Interviewer: A tryptophan sits on one strand of this site, close to a tyrosine. The target is a LytTR family transcriptional regulator from Fibrella rubiginis, with this sequence: MPKQGQQQLAVSELVYLRSEGNYTWLFWTNGQQTLLPRTLKYVEAKLPANAFVRLHRHHTVNSSHVVGVCQKVTGLVVRLSNGQSLVVARRRRSQILKQFQSLYERLENRP

The starting design is an 81-residue minibinder: DEDEWDAALQIRKNDKGRIVYTLRFKKVKKENIEFARKLVKMIKNKKARAELKAAVEKLAKEAAGSNKPMTLRVEEDPSDQ

Structure prediction before any mutation:
Amino acid sequence: MPKQGQQQLAVSELVYLRSEGNYTWLFWTNGQQTLLPRTLKYVEAKLPANAFVRLHRHHTVNSSHVVGVCQKVTGLVVRLSNGQSLVVARRRRSQILKQFQSLYERLENRP
Amino acid sequence: DEDEWDAALQIRKNDKGRIVYTLRFKKVKKENIEFARKLVKMIKNKKARAELKAAVEKLAKEAAGSNKPMTLRVEEDPSDQ
């Protein structure tokens, strides 16, 4: 990560990743964006294990920045701390619901 | 290996609210220059894109093959589109 003329950003400040062809956008809490000439899979391998979760082939989110999980007509949507909402691939829906159960099935639905 | 961020484009606002484009290289090699050209095309602001592109092409001519880290930075004027 670039250092001169800017703060070093911790991984905890990384909200989500988006693939674009053979490169990856990184979206940070302070509104910064970084574009790396590496695939999403490559970038994911450099991140702490179990801290990020893939929503579909183009999006991977930081679990600590997920603030809601909602079922919409168009599909399951994950809401992030930066105000963005991202769609979950159908084959990943069960995993996402299980992982973020407390944000979808709050206490009034479970003892 | 863990430092495979050989070229990266950062987009941020500075303390004055101006958008700053920073293109960083760990090595100035042909592959990284090629990626830098692609990264510059992602910039929407025409003046910043042209300035950074010109800087990349100058770097490609003058420092190709260098293993030294390099940084190119362009700040938008408040009145730019």

What kind of evidence do we have?

Designer: Every structure and binding outcome here is a prediction, with no measured affinity behind it.

Interviewer: Take L39D/M42G, in the binder's first helix. What do the original residues touch?

Designer: We can't tell, because the starting design has no reliable placement on the target. The variant is predicted to bind worse and is equally hard to place. Aspartate and glycine remove hydrophobic surface and tend to weaken helices, which may explain it.

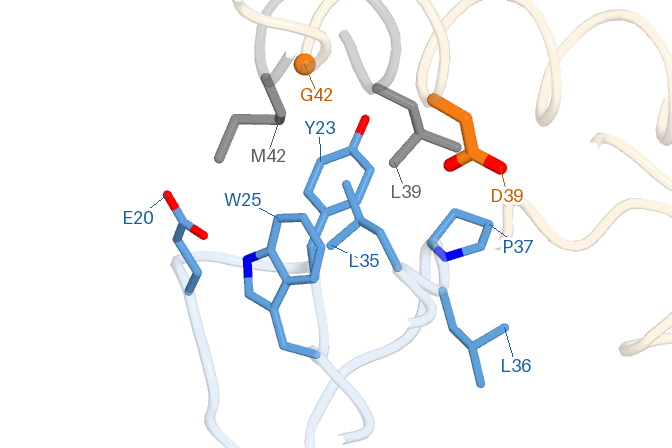
L39D/M42G near target E20, Y23, W25, L35, L36 and P37, with old side chains gray, new ones orange and target residues blue. The close-ups each come from a single predicted structure, whose polar contacts are dashed; the text counts only contacts that most of the models share.

Interviewer: What about L9Y, on the binder's first strand?

Designer: The leucine has no assignable contacts either. Predicted binding is unchanged, and the docking stays uncertain, so we learn little about whether an aromatic ring fits here.

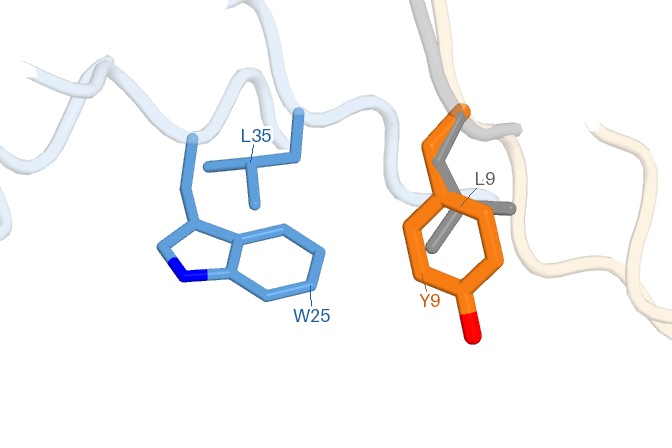
L9Y beside target W25 and L35.

Interviewer: And D15E/M42K, changing a binder loop and that first helix?

Designer: Again, the old contacts are unknown. This brings a large predicted gain and becomes the baseline. The binder now has a defined position, with its K42 forming a salt bridge to target E20 and lying against Y23 and L35. Lysine suits such a spot, offering a hydrocarbon stem and a charged tip. Binder E15 makes no lasting contact, so I suspect the lysine, though the mutations arrive together.

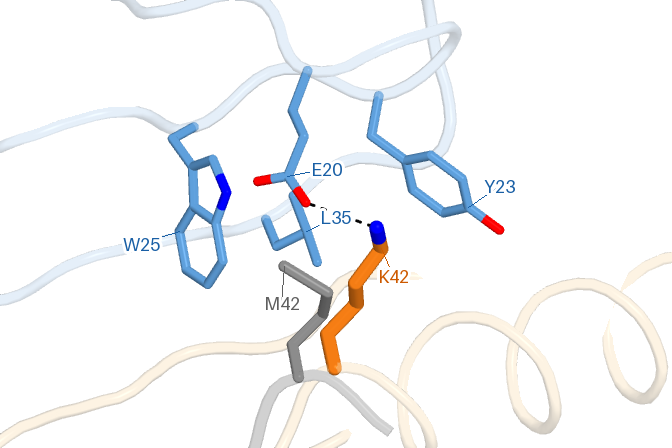
M42K with target E20, Y23, W25 and L35.

Interviewer: How does L9R fare?

Designer: In the baseline, binder L9 makes a backbone hydrogen bond with target L35, pairing strand with strand. Arginine is strongly disfavored by the calculation, and the docking becomes uncertain. It could make the same backbone bond, so the likely trouble is a long, charged side chain near target W25 and L35.

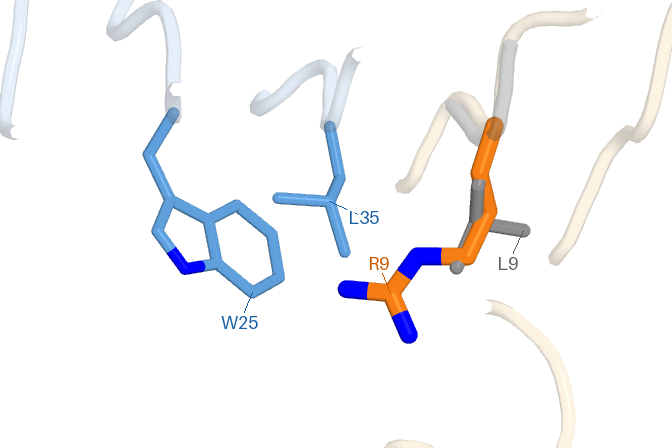
L9R laid onto the earlier design's pose, beside target W25 and L35.

Interviewer: Suppose the binder gets L9K/K42S.

Designer: That changes the leucine paired with target L35 and the lysine reaching target E20, Y23 and L35. Predicted binding is sharply reduced, with no dependable arrangement left. Lysine puts charge on the pairing strand, while serine is too short and neutral to replace the salt bridge. Either could be responsible.

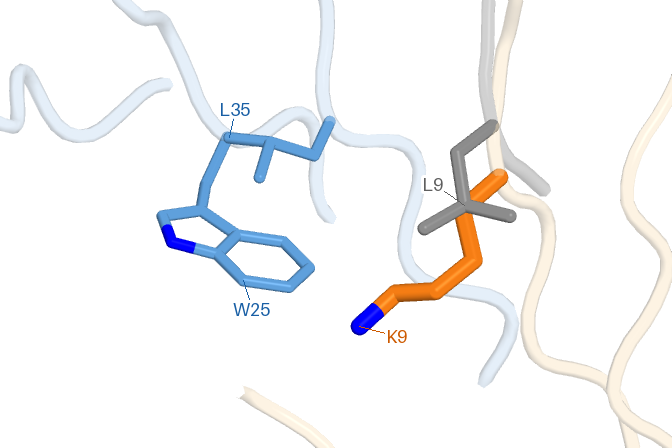
L9K near target W25 and L35.

Interviewer: What does K42I do by itself?

Designer: It replaces the binder lysine that bridges to target E20 and rests on Y23 and L35. The variant is expected to be a much weaker binder and cannot be placed reliably. Binder E15 is still present, so it isn't enough without K42. Since neither isoleucine nor the original methionine gives a settled complex, hydrophobic bulk apparently cannot substitute for the charged tip.

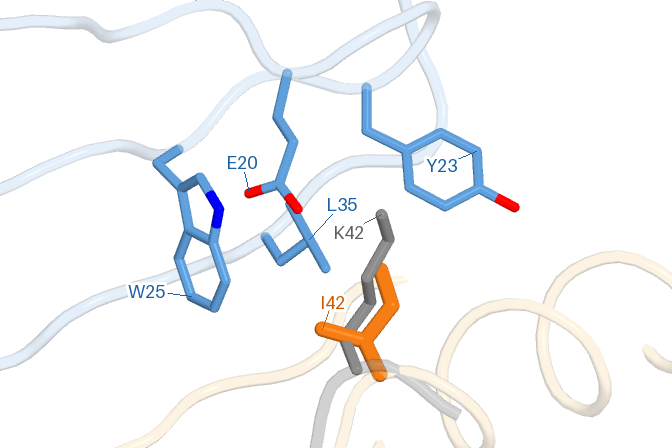
K42I with target E20, Y23, W25 and L35.

Interviewer: Back on the binder's first strand, what about I11V?

Designer: Binder I11 lies against the tryptophan you mentioned, target W25, and its backbone hydrogen-bonds to Q33. The calculation has no real preference between the two. Valine keeps both interactions, probably because it is also branched, hydrophobic and comfortable in a strand. The baseline retains isoleucine.

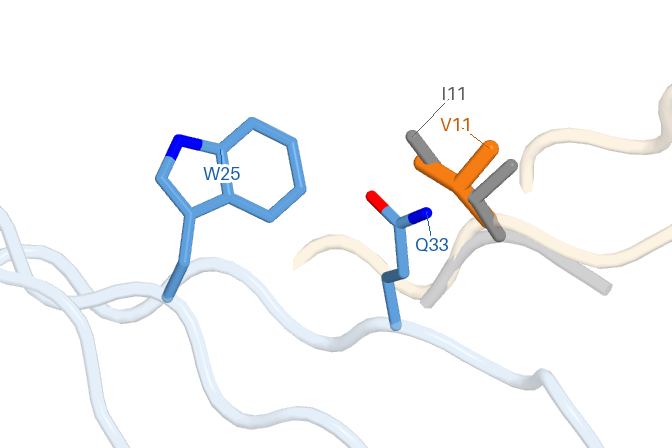
I11V beside target W25 and Q33.

Interviewer: And F25K, on the binder's second strand?

Designer: That phenylalanine has no persistent contact with the target. The result is a predicted loss. Lysine makes none either, but the binder shifts, and its E4 now meets target K46. These contacts don't explain the loss; perhaps the phenylalanine supports the binder's own fold.

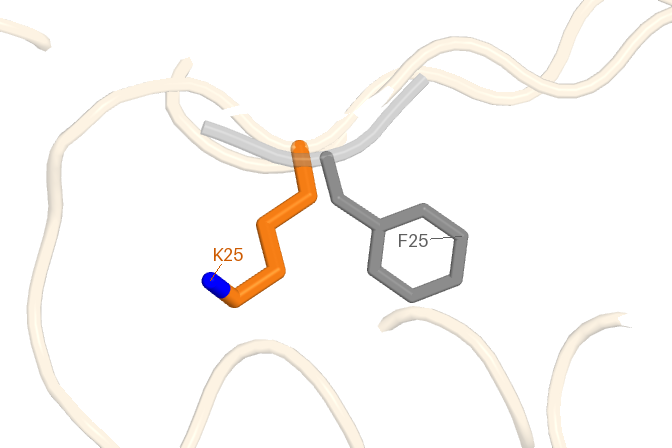
F25K, with no target residue close enough to be drawn.

Interviewer: What happens with D1A/K42S?

Designer: Binder D1, in the opening loop, forms a salt bridge with target K46, while K42 bridges to target E20 and touches Y23 and L35. The variant is predicted to bind far worse, with no trustworthy placement. Both bridges are removed. Losing K42 could be sufficient, judging by K42I, so we can't say how much D1 matters.

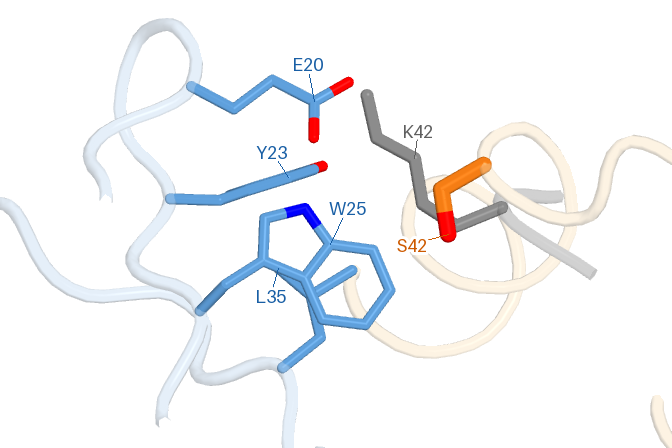
K42S with target E20, Y23, W25 and L35.

Interviewer: One helical turn from there is K38F.

Designer: Binder K38 rests against target Y23. Phenylalanine gives a large predicted loss, even though it touches more of the target: E20, Y23 and L35. Those are also the partners of binder K42, so the ring might crowd that lysine, and it removes a positive charge near the target's glutamate. A broader contact is not necessarily a better one.

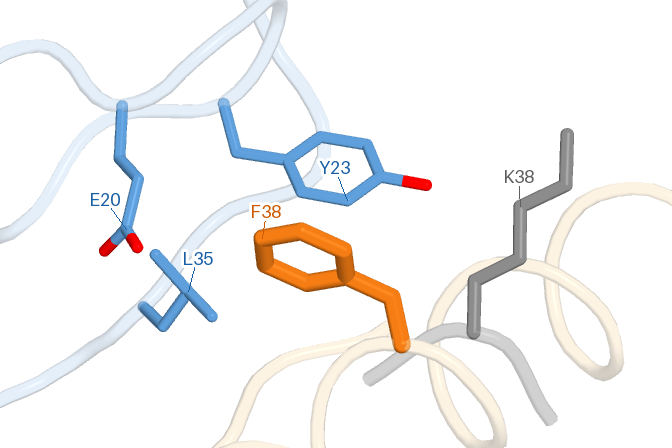
K38F against target E20, Y23 and L35.

Interviewer: What about D3Q, in the binder's opening loop?

Designer: The aspartate lies against target R38 and forms a salt bridge with it. Glutamine is favored by the calculation, so it joins the baseline. It has no stable target contact, while binder L39 picks up one with target L36. An exposed salt bridge can be worth little, and releasing this one may let the helix settle better.

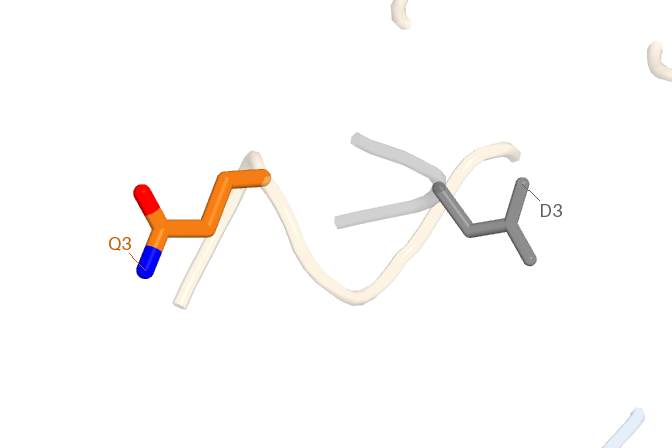
D3Q with the old binder laid onto the new pose and no target residue close enough to be drawn.

Interviewer: Now A7V/T22N, one mutation on each of the binder's first two strands.

Designer: Binder A7 only grazes target L36 and P37, and T22 has no regular partner on the target. Predicted binding is improved, and both mutations carry forward. Binder V7 sits against target P37, while N22 stays out of contact. Valine's extra bulk and preference for strands offer a plausible reason, but its effect isn't separated from the asparagine's.

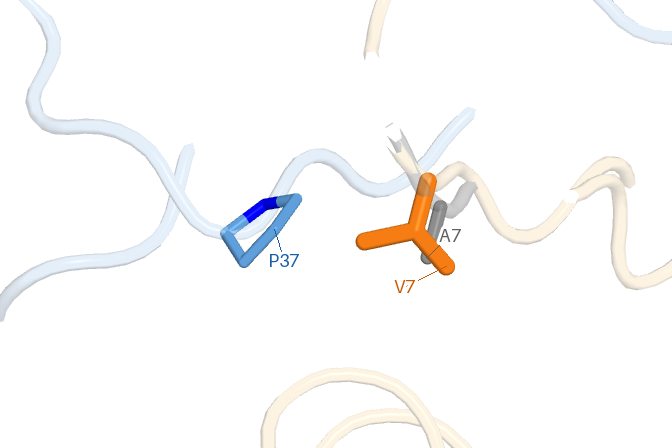
A7V beside target P37.

Interviewer: How about L9I/R24M, on those same strands?

Designer: Binder L9 has its backbone bond to target L35, and R24 just brushes target Q4. This variant is expected to be a weaker binder. Isoleucine preserves the bond, methionine rests on target Q6, and the binder moves. Branching nearer the backbone at position 9, or losing arginine's polar tip, could account for it; the contacts don't decide.

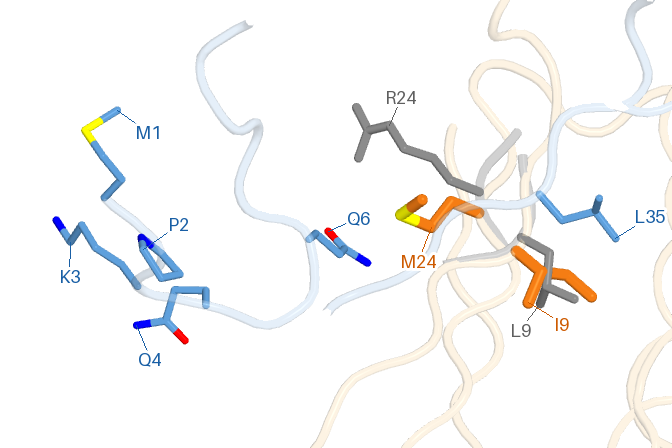
L9I/R24M with target M1, P2, K3, Q4, Q6 and L35.

Interviewer: And the same binder positions as L9R/R24A?

Designer: We start from the same backbone bond to target L35 and light touch on Q4. Predicted binding drops steeply, and the complex is no longer well defined. L9R alone did that to an earlier baseline, so arginine is the likely cause and alanine's effect is hidden.

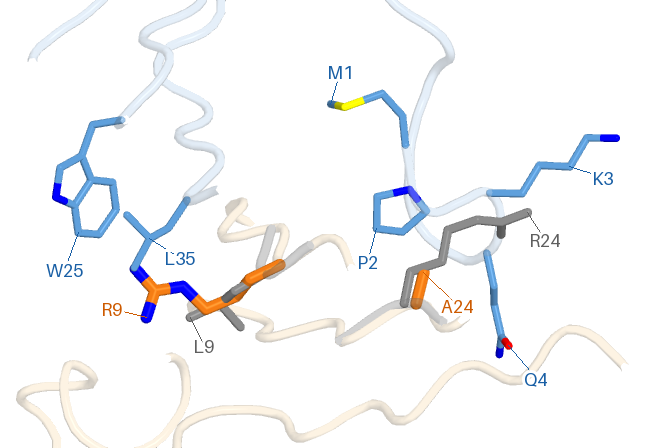
L9R/R24A laid onto the earlier design's pose, with target M1, P2, K3, Q4, W25 and L35.

Interviewer: What does F35Y/L39R do to the binder's first helix?

Designer: Binder F35 contacts target P37, and L39 nestles among target Y23, L35 and P37. The calculation heavily disfavors the pair and finds no convincing placement. A hydroxyl and a charge enter a largely hydrophobic patch, where shedding water would be costly. Position 39 also took a charge in the disfavored L39D/M42G, but neither variant isolates it.

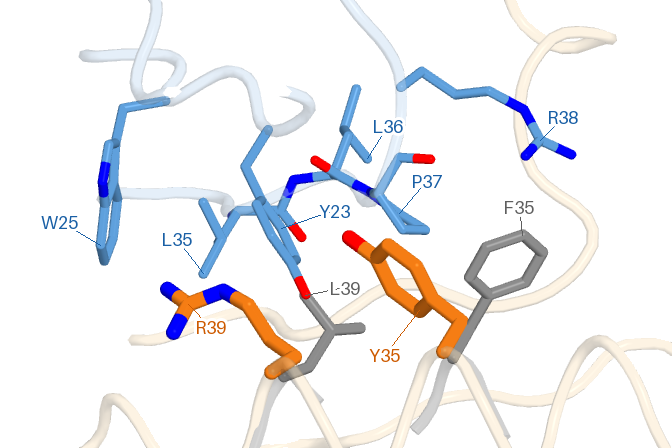
F35Y/L39R laid onto the earlier design's pose, with target Y23, W25, L35, L36, P37 and R38.

Interviewer: What about Q10L, on the pairing strand?

Designer: Binder Q10 lies against target Q32 and hydrogen-bonds to it. With leucine, predicted binding is about the same, and the baseline stands. The new side chain only skims target Q33 and T34. The hydrogen bond seems dispensable, perhaps because water serves those glutamines about as well.

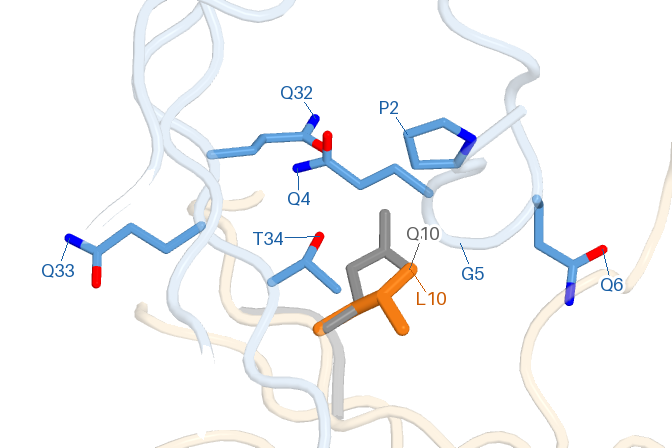
Q10L with target P2, Q4, G5, Q6, Q32, Q33 and T34.

Interviewer: Returning to the opening loop, how does Q3F do?

Designer: In the current baseline, binder Q3 hydrogen-bonds to the backbone of target K46. Phenylalanine is predicted to bind better and enters the baseline. The binder shifts, and the ring settles among target V11, L14, L26, W28 and L47. Burying it in that hydrophobic pocket probably outweighs the lost bond. Aspartate and glutamine are both poorly suited to such a pocket.

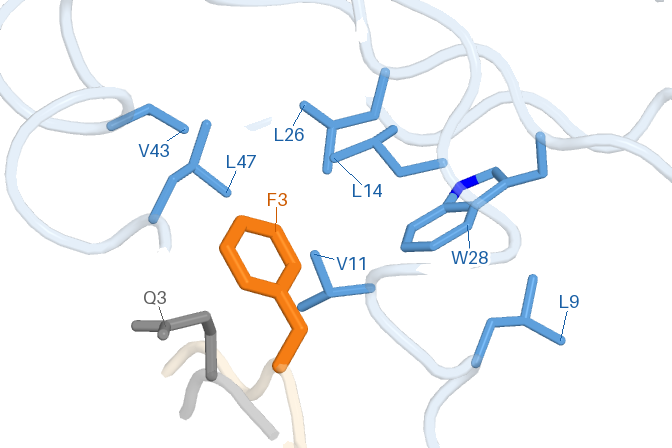
Q3F among target L9, V11, L14, L26, W28, V43 and L47.

Interviewer: And W5M, in the same loop?

Designer: Binder W5 spreads across target L36, R38, Y42, V43 and K46. There is no clear predicted gain or loss, so tryptophan stays. Methionine keeps target L36, Y42 and K46 while giving up the other two. A flexible hydrophobic chain apparently covers enough of this surface.

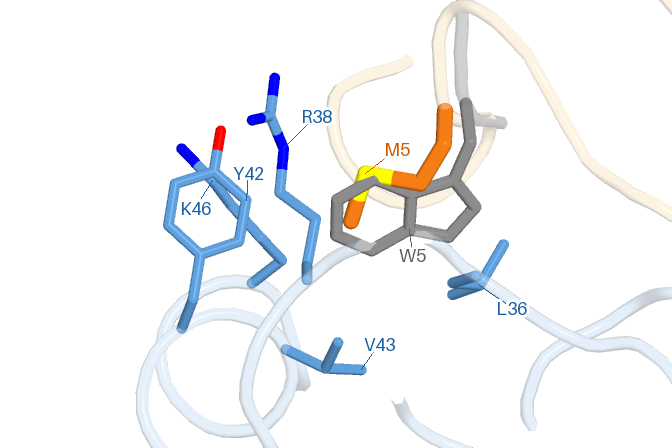
W5M with target L36, R38, Y42, V43 and K46.

Interviewer: What about K30P, in the binder's first helix?

Designer: This lysine has no sustained contact with the target. Predicted binding holds level, and the mutation isn't adopted. Proline makes no contact either. It often disrupts helices, but this position is near the helix's beginning, where it is usually easier to accommodate.

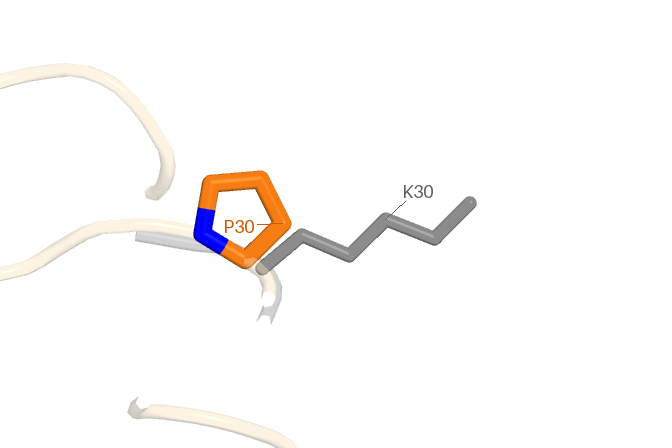
K30P, with no target residue close enough to be drawn.

Interviewer: Which design comes out best overall?

Designer: The one carrying D3F/A7V/D15E/T22N/M42K relative to the start. It is predicted to bind far better than the starting design, with a confidently modelled interface. Its sequence is: DEFEWDVALQIRKNEKGRIVYNLRFKKVKKENIEFARKLVKKIKNKKARAELKAAVEKLAKEAAGSNKPMTLRVEEDPSDQ

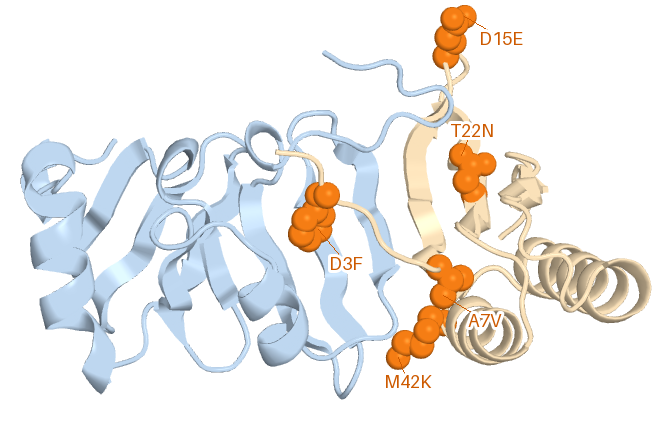
The whole final complex, with the target pale blue, the binder pale orange and side chains that differ from the start as orange spheres.

Interviewer: So what does this target want from a binder?

Designer: The predictions favor three cooperating parts. One is a strand whose backbone pairs with target L35 and Q33 through binder positions 9 and 11. Keep leucine at 9, and isoleucine or valine at 11 against target W25. Position 10 is more forgiving.

Another is a helix with lysine at 42, reaching target E20 across Y23 and L35. Binder K38 also rests on target Y23, while F35 and L39 provide hydrophobic cover around target P37.

The third is the binder's opening loop, with phenylalanine at 3 in the pocket lined by target V11, L14, L26, W28 and L47, and tryptophan or methionine at 5 against target L36, Y42 and K46.

The calculations argue against positive charge at binder position 9, replacing K42, an aromatic ring at 38 and, less directly, charge at 39. They also favor keeping binder F25, even though it makes no steady contact with the target.